# An antibody Fv against a TRAM domain-containing protein

The surface this antibody covered was a patch of strands and loops on a TRAM domain-containing protein from Verrucomicrobiota. It mixed hydrophobic leucine and isoleucine side chains with glutamines and charged residues of both signs.

Target sequence: MQRPKVDDQLTLLTDTGKAEALCAEVLDDPAVEDGIILKVLARGSFERGQQCWIEDEDGSKIGATVKGVEPKQTIDTEVTLSAVLPSE

Starting antibody: VH: EVQLVQSGAEVKKPGDSLKISCKGSGYTFTDYPIGWVRQKPGKGLEWMGIIDPGNSDTRYSPSSLGQVSISVDKSISTAYLQWSSLKASDTAMYYCARLYYDESLGMFSPAFGYWGQGTLVTVSS VL: QSVLTQPPSVSAAPGQKVTISCSGSNSNIAVMGASWYQQLPETAPKLLIYENDERFSGIPDRFSGSKSGTSATLGITGLQTGDEADYYCGTRDPRKEVYVFGTGTKVTVL

Structure prediction before any mutation:
């Protein structure tokens, strides 16, 4: 999976289903080689520590951990995810 | 039965103030956001803004921000749309509309499931 | 300014099918999905479809919806004269925190 960019369409896959997500921010994780921190906008219930997959439009997946959950207005949630990009 | 009942038609002049209302019934008013949608003569639907009646958190479209005020009176289950100084370009049909809560998803859908009958506002010299 | 683009009009004979497209973006239809509204002459809009393809209560199954990427489609089969109306798609942009309606499509039954 390539590094996500702001405004990319992503899918979050959890044990209970999937959620469409808009990539809002991408940062390098300084503590982890090839690590990234994503902020995405999505609907649904998420919990800190939850494991999920991030799927891009090409169907490529990486594992991720929910690090933060912040409700934004009425129906959307800002979700902070940590993940490790695969080596090239 | 969810109902949204709006105040009656208004005929006004430029510079007049106006407050129109939308009374919700058949549901817990404070649990559901209410939006306002404008339709100018011969034109399409234009979202103006939305309020969460539980905490009065309000958002406006860019064209409505600073032009109108959205508020609620929880004690009478009523939402309001208010102008301090009407313009002729404010001539339109105004609808209130409530967000739909999808029980199967356990969350709100970004869809307006229930609509008031509309309030026609005519602003002319 | 977010805009959902629809064809201005479509038409067909009774019993035929029409489809109405709604063109959006990654920041709206792709992430939040689409809803569809019918506005009969001189009436308030009525919700037909939400979450791309879910029929609202009381809506007959000849109304259907779908989403593909950044676009949504409303289908009306078995077209009836009572279906002559304006149709709007709708969505949300979660970054701008706004709701958006499409430009509207007039359906005419020939």
């Amino acid at each position: 999976m390539q590094r996500p960019k702001v405004d990319d369409q992503l899918t979050l896959l959890t044990d209970t289903g999937k959620a469409e997500a808009l990539c809002a921010e991408v940062l390098d994780d300084p503590a982890v080689e090839d690590g990234i921190i994503l902020k995405v906008l999505a609907r649904g219930s998420f919990e800190r520590g939850q494991q999920c997959w991030i799927e891009d439009e090409d169907g490529s997946k990486i594992g991720a951990t929910v690090k933060g959950v912040e409700p934004k207005q009425t129906i959307d949630t800002e979700v902070t995810l940590s993940a490790v990009l695969p080596s090239e | 039965e969810v109902q949204l009942v709006q105040s009656g038609a208004e005929v006004k002049k430029p510079g007049d103030s106006l407050k129109i209302s939308c009374k919700g019934s058949g549901y817990t008013f404070t649990d559901y956001p209410i939006g306002w949608v404008r339709q100018k003569p011969g034109k399409g639907l234009e979202w103006m803004g939305i309020i969460d009646p539980g905490n009065s958190d309000t958002r406006y479209s860019p064209s409505s921000l600073g032009q109108v005020s959205i508020s609620v009176d929880k004690s009478i289950s009523t939402a309001y749309l208010q102008w301090s100084s009407l313009k002729a370009s404010d001539t339109a049909m105004y609808y209130c509309a409530r967000l739909y809560y999808d029980e199967s998803l356990g969350m709100f859908s970004p869809a307006f499931g229930y609509w008031g009958q509309g309030t026609l506002v005519t602003v002319s010299s | 300014q977010s805009v959902l683009t629809q064809p201005p009009s479509v038409s067909a004979a009774p019993g035929q099918k029409v489809t109405i497209s709604c063109s959006g973006s990654n920041s709206n239809i792709a992430v939040m999905g689409a809803s569809w509204y019918q506005q009969l002459p001189e009436t308030a809009p009525k919700l037909l479809i939400y979450e791309n393809d879910e029929r609202f209560s009381g809506i007959p199954d000849r109304f259907s919806g779908s989403k593909s990427g950044t676009s949504a489609t409303l289908g009306i089969t078995g077209l009836q004269t009572g279906d002559e109306a304006d149709y709007y798609c709708g969505t949300r942009d979660p970054r701008k925190e706004v709701y958006v309606f499409g430009t509207g499509t007039k359906v005419t039954v020939l």

Residues are numbered sequentially along each chain, without an antibody numbering scheme. All the structures and outcomes here came from comparing computed models, and none was measured in an experiment. Each trial made one swap in the running best, which at first was the starting antibody.

Trial 1. The light-chain swap N26E, in CDR-L1, made the modelled interaction weaker. The asparagine had hydrogen-bonded to the backbone of target D7, whereas the glutamate lost that bond and lay near the similarly charged target E57. The missing bond was a likely cause, perhaps compounded by repulsion.

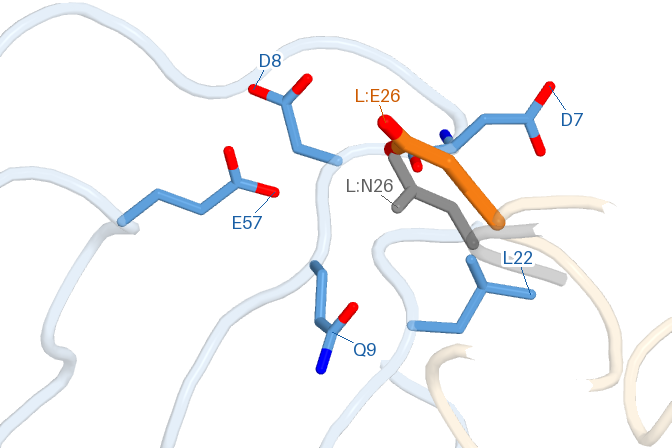
Light-chain N26E, with the old side chain gray, the new one orange, and target D7, D8, Q9, L22 and E57 blue. Only one of the repeated predictions is pictured each time, with dashes for its possible hydrogen bonds; the description keeps to bonds found in a majority of the models.

Trial 2. Heavy-chain M107Y, in CDR-H3, came out about level in the prediction and was not kept. Methionine had rested against target R43, and the tyrosine reached target G44 as well. Neither this nor new packing elsewhere on target I75 and L22 brought a clear advantage.

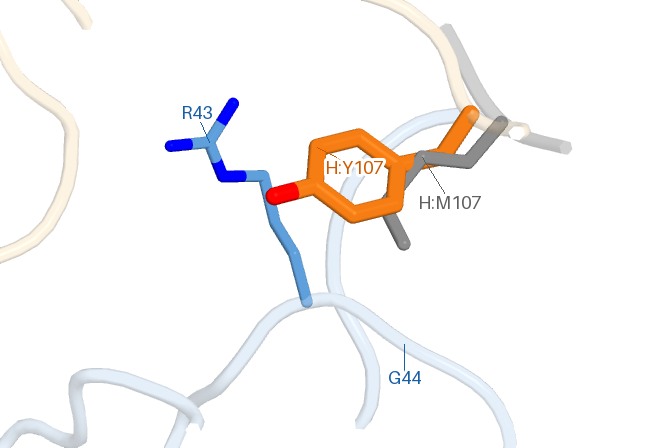
Heavy-chain M107Y beside target R43 and G44.

Trial 3. Light-chain V31M, in CDR-L1, was predicted to be harmful. Valine had sat against target E20, A21 and L22, while methionine gave up E20 and extended to target L41 and A42. A short, branched side chain may have fitted this strand better than a long, flexible one. Light-chain R92 also lost its packing against target I75.

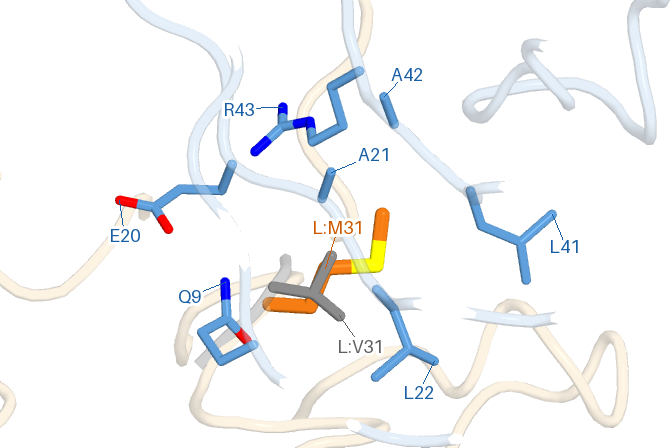
Light-chain V31M with target E20, A21, L22, L41 and A42.

Trial 4. With light-chain R95Y, in CDR-L3, the design came out behind in the prediction. Arginine had formed a salt bridge with target D7 and a hydrogen bond to the backbone of target C23. Tyrosine lay against target A24 and L41 instead, which apparently did not make up for those polar contacts.

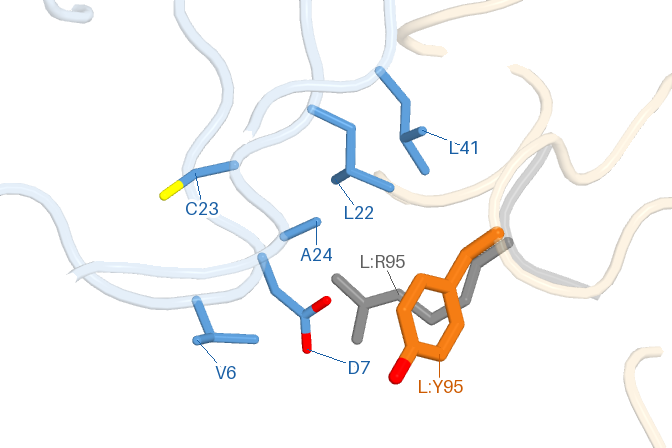
Light-chain R95Y near target D7, C23, A24 and L41.

Trial 5. Light-chain S27D, in CDR-L1, weakened the modelled interaction. Serine had only grazed target L22, so there was little direct contact to lose. Aspartate placed a negative charge near target D7, making repulsion a plausible explanation.

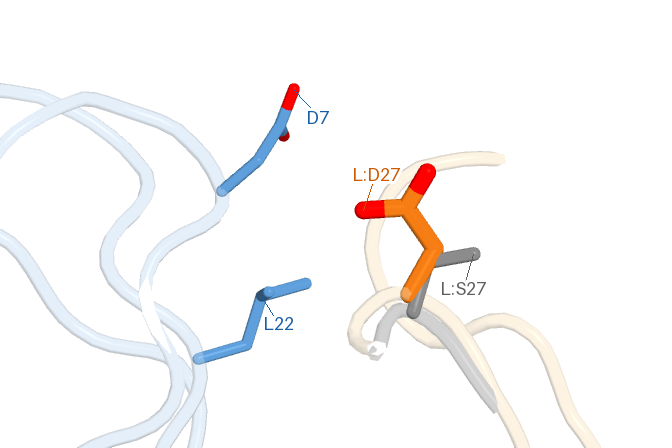
Light-chain S27D with target D7 and L22.

Trial 6. Light-chain P94A, in CDR-L3, strengthened the modelled interaction and became part of the running best. Proline had touched target L41 and D76, and alanine kept only L41. Heavy-chain F108 traded packing on target I75 for a backbone hydrogen bond to target R43, and light-chain S27 settled against target L22. Both new contacts had also appeared in unsuccessful trials, so they did not explain the gain alone. Removing proline's rigid ring may have let the loop relax.

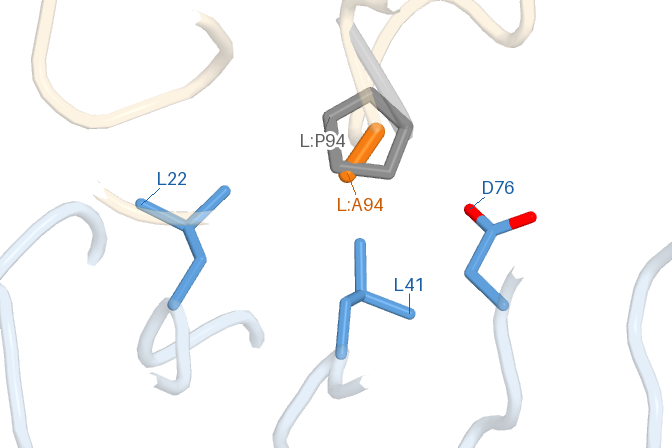
Light-chain P94A beside target L22, L41 and D76.

Trial 7. Light-chain M32F, in CDR-L1, fell behind the new running best in the prediction. Phenylalanine retained methionine's contacts with target R43 and I75 and added target D76, but heavy-chain P110 lost its packing against R43. The stiff ring may have been harder to accommodate where both antibody chains met the target.

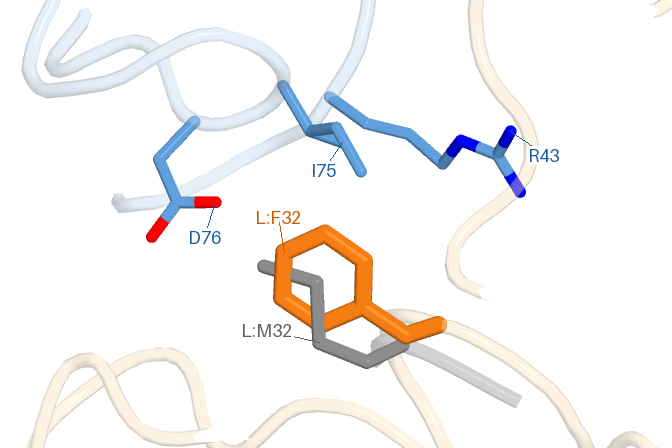
Light-chain M32F with target R43, I75 and D76.

Trial 8. After heavy-chain P110Q, in CDR-H3, the modelled interaction got much weaker. Proline had lain against target R43 and I75, and glutamine held only R43. New hydrogen bonds elsewhere, to target T74 and R43, did not compensate. The proline probably supplied both a nonpolar partner for I75 and a useful constraint on the loop's shape.

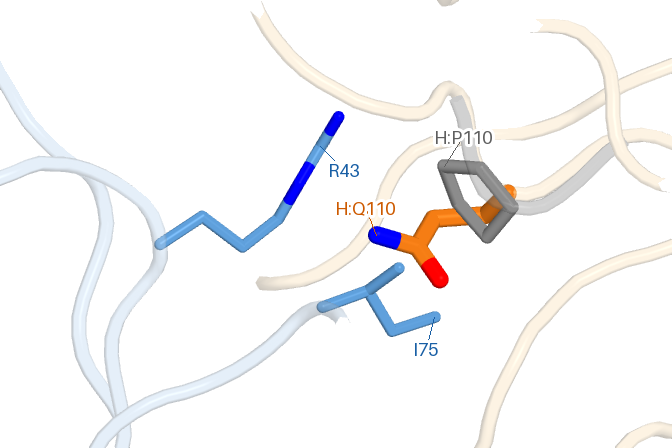
Heavy-chain P110Q next to target R43 and I75.

Trial 9. Heavy-chain M107E was predicted to be harmless but no improvement, so methionine stayed. In this running best, methionine only brushed target R43 and G44, while glutamate made a salt bridge with R43. The cost of stripping water from the two charges may have offset their attraction.

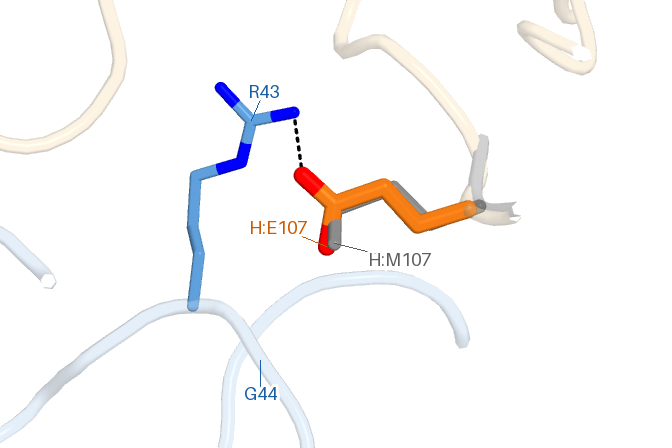
Heavy-chain M107E with target R43 and G44.

Trial 10. Light-chain N26K came out behind in the prediction. Lysine formed a salt bridge with target E57 but gave up the hydrogen bond to the backbone of target D7, and light-chain S27 slipped off target L22. Both charges had now fared worse here, which suggested that asparagine's bond mattered more than the charge facing E57.

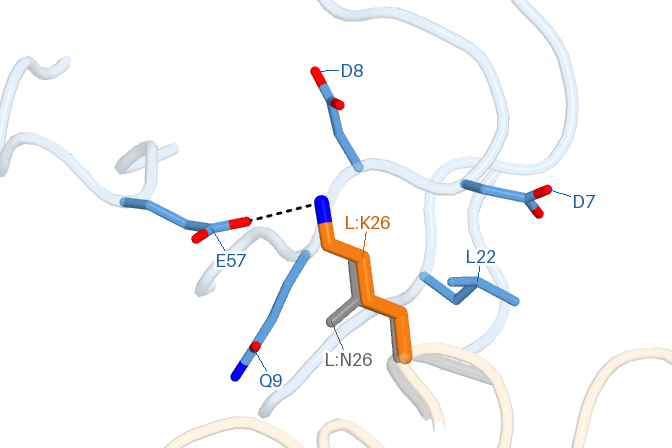
Light-chain N26K near target D7, L22 and E57.

Trial 11. Light-chain V31P was predicted to be very harmful. Of valine's contacts with target E20, A21 and L22, proline preserved only the last. Light-chain S27 also lost its packing on L22, and light-chain R95 its hydrogen bond to target C23. Losses this widespread suggested that proline had distorted CDR-L1.

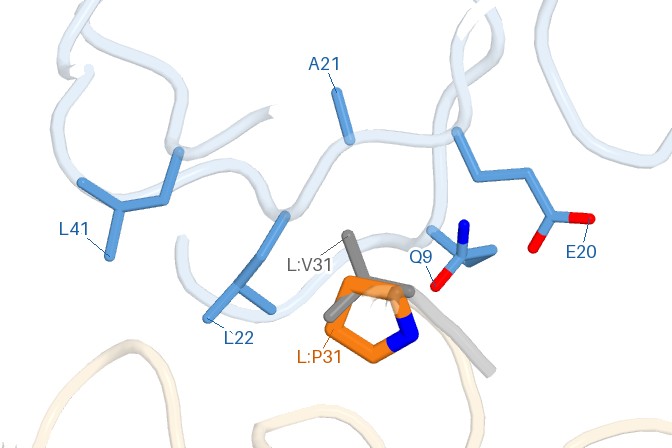
Light-chain V31P beside target E20, A21 and L22.

Trial 12. Light-chain R92Y, in CDR-L3, came out ahead in the prediction and joined P94A in the running best. Arginine had touched target Q73 and I75 and formed a salt bridge with target D76, whereas tyrosine kept just I75. Elsewhere, light-chain Y99 gained packing on I75 and light-chain R95 on target D7, although contacts with target R43 and C23 were lost. An aromatic ring may have suited the hydrophobic I75 well enough to outweigh the salt bridge.

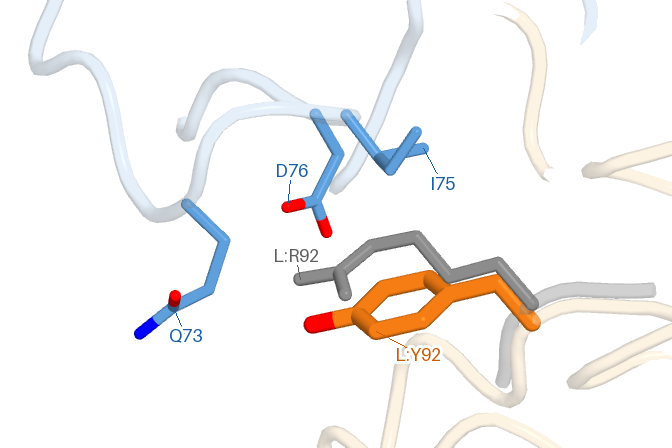
Light-chain R92Y with target Q73, I75 and D76.

Trial 13. Light-chain R95Q left the modelled interaction weaker. Arginine had pressed against target D7 and paired with its charge, while the shorter, neutral glutamine scarcely reached D7 or target L22. The backbone of light-chain A30 also lost a hydrogen bond to target Q9. As with tyrosine at this position, the missing salt bridge was the likely cause.

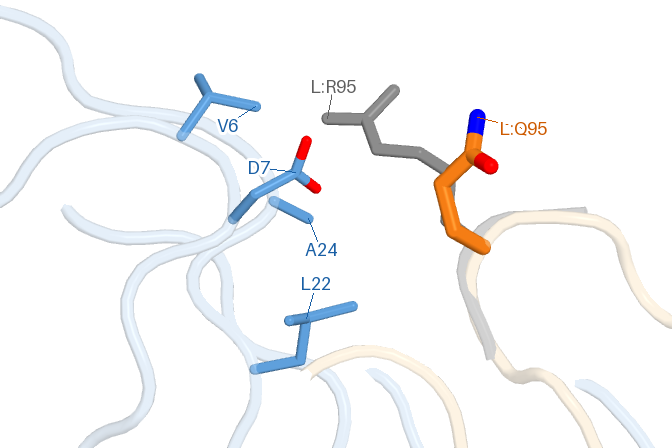
Light-chain R95Q near target V6, D7, L22 and A24.

Trial 14. Heavy-chain M107Y, tried again, was now predicted to be helpful and entered the running best. As before, tyrosine extended methionine's contact with target R43 to G44. This time heavy-chain D57, R59 and F108 gained packing on target Q73, T74 and I75 respectively, while some other contacts with that loop lapsed. The two light-chain swaps adopted since trial 2 had presumably changed how the interface settled around the ring.

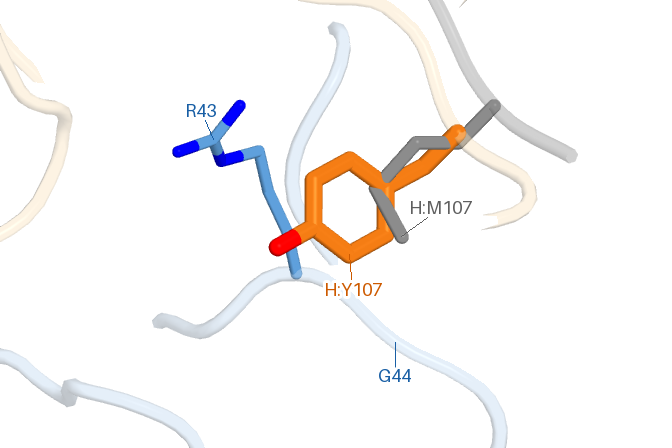
Heavy-chain M107Y alongside target R43 and G44.

Trial 15. With heavy-chain Y107E, the modelled interaction got weaker, and tyrosine was retained. Glutamate still touched target R43, added a salt bridge to it, and replaced the packing on target G44 with a hydrogen bond to its backbone. However, the heavy-chain contacts just gained on target Q73, T74 and I75 disappeared, suggesting that the ring had supported a wider fit.

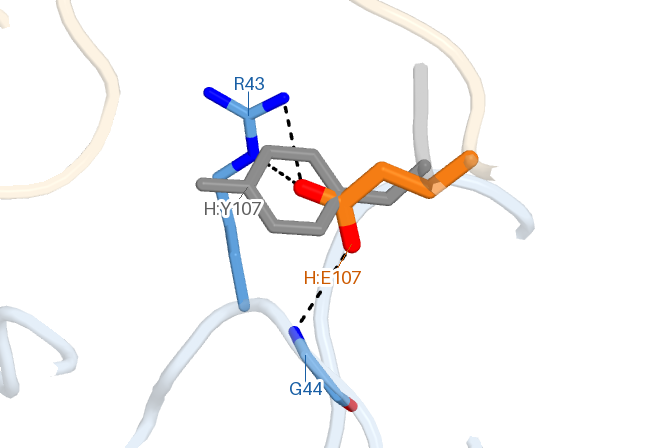
Heavy-chain Y107E with target R43 and G44.

Trial 16. Light-chain V98T, in CDR-L3, made no appreciable difference in the prediction and was not carried forward. Neither valine nor the similarly shaped threonine was in consistent contact with the target, which probably explained the indifference.

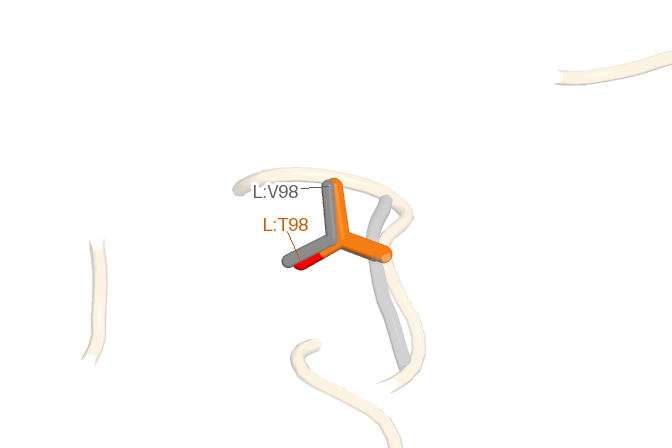
Light-chain V98T, with no target residue close enough to be drawn.

The best design overall came from trial 14 and carried light-chain P94A, light-chain R92Y and heavy-chain M107Y. It came out far ahead of the starting antibody in the prediction, and its interface was modelled with confidence.

Final antibody: VH: EVQLVQSGAEVKKPGDSLKISCKGSGYTFTDYPIGWVRQKPGKGLEWMGIIDPGNSDTRYSPSSLGQVSISVDKSISTAYLQWSSLKASDTAMYYCARLYYDESLGYFSPAFGYWGQGTLVTVSS VL: QSVLTQPPSVSAAPGQKVTISCSGSNSNIAVMGASWYQQLPETAPKLLIYENDERFSGIPDRFSGSKSGTSATLGITGLQTGDEADYYCGTYDARKEVYVFGTGTKVTVL

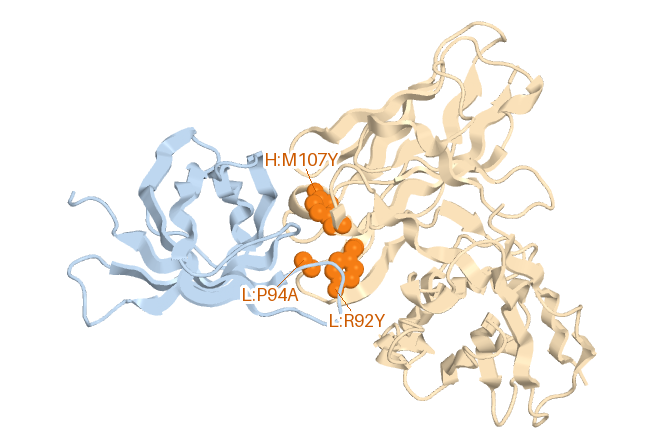
The whole final complex, with the target pale blue, the antibody pale orange, and the side chains that differ from the start as orange spheres.

Around target R43, G44 and I75, the predictions favored well-fitted packing over extra salt bridges. That meant tyrosines at heavy-chain 107 and light-chain 92, proline at heavy-chain 110, and flexible methionine over phenylalanine at light-chain 32. The heavy-chain tyrosine helped only once the light-chain swaps were present. Light-chain E51 kept its salt bridge with target R43 but was never tested.

Along the strands bearing target A21, L22 and L41, the predictions favored compact nonpolar side chains, namely valine at light-chain 31 and alanine at light-chain 94. At target D7 they favored specific polar partners, with asparagine at light-chain 26 for the backbone and arginine at light-chain 95 for the charge.

The swaps most to avoid were glutamine in place of the proline at heavy-chain 110 and proline at light-chain 31. The predictions also went against a longer side chain at light-chain 31, either charge at light-chain 26, an acid at light-chain 27, and loss of the positive charge at light-chain 95.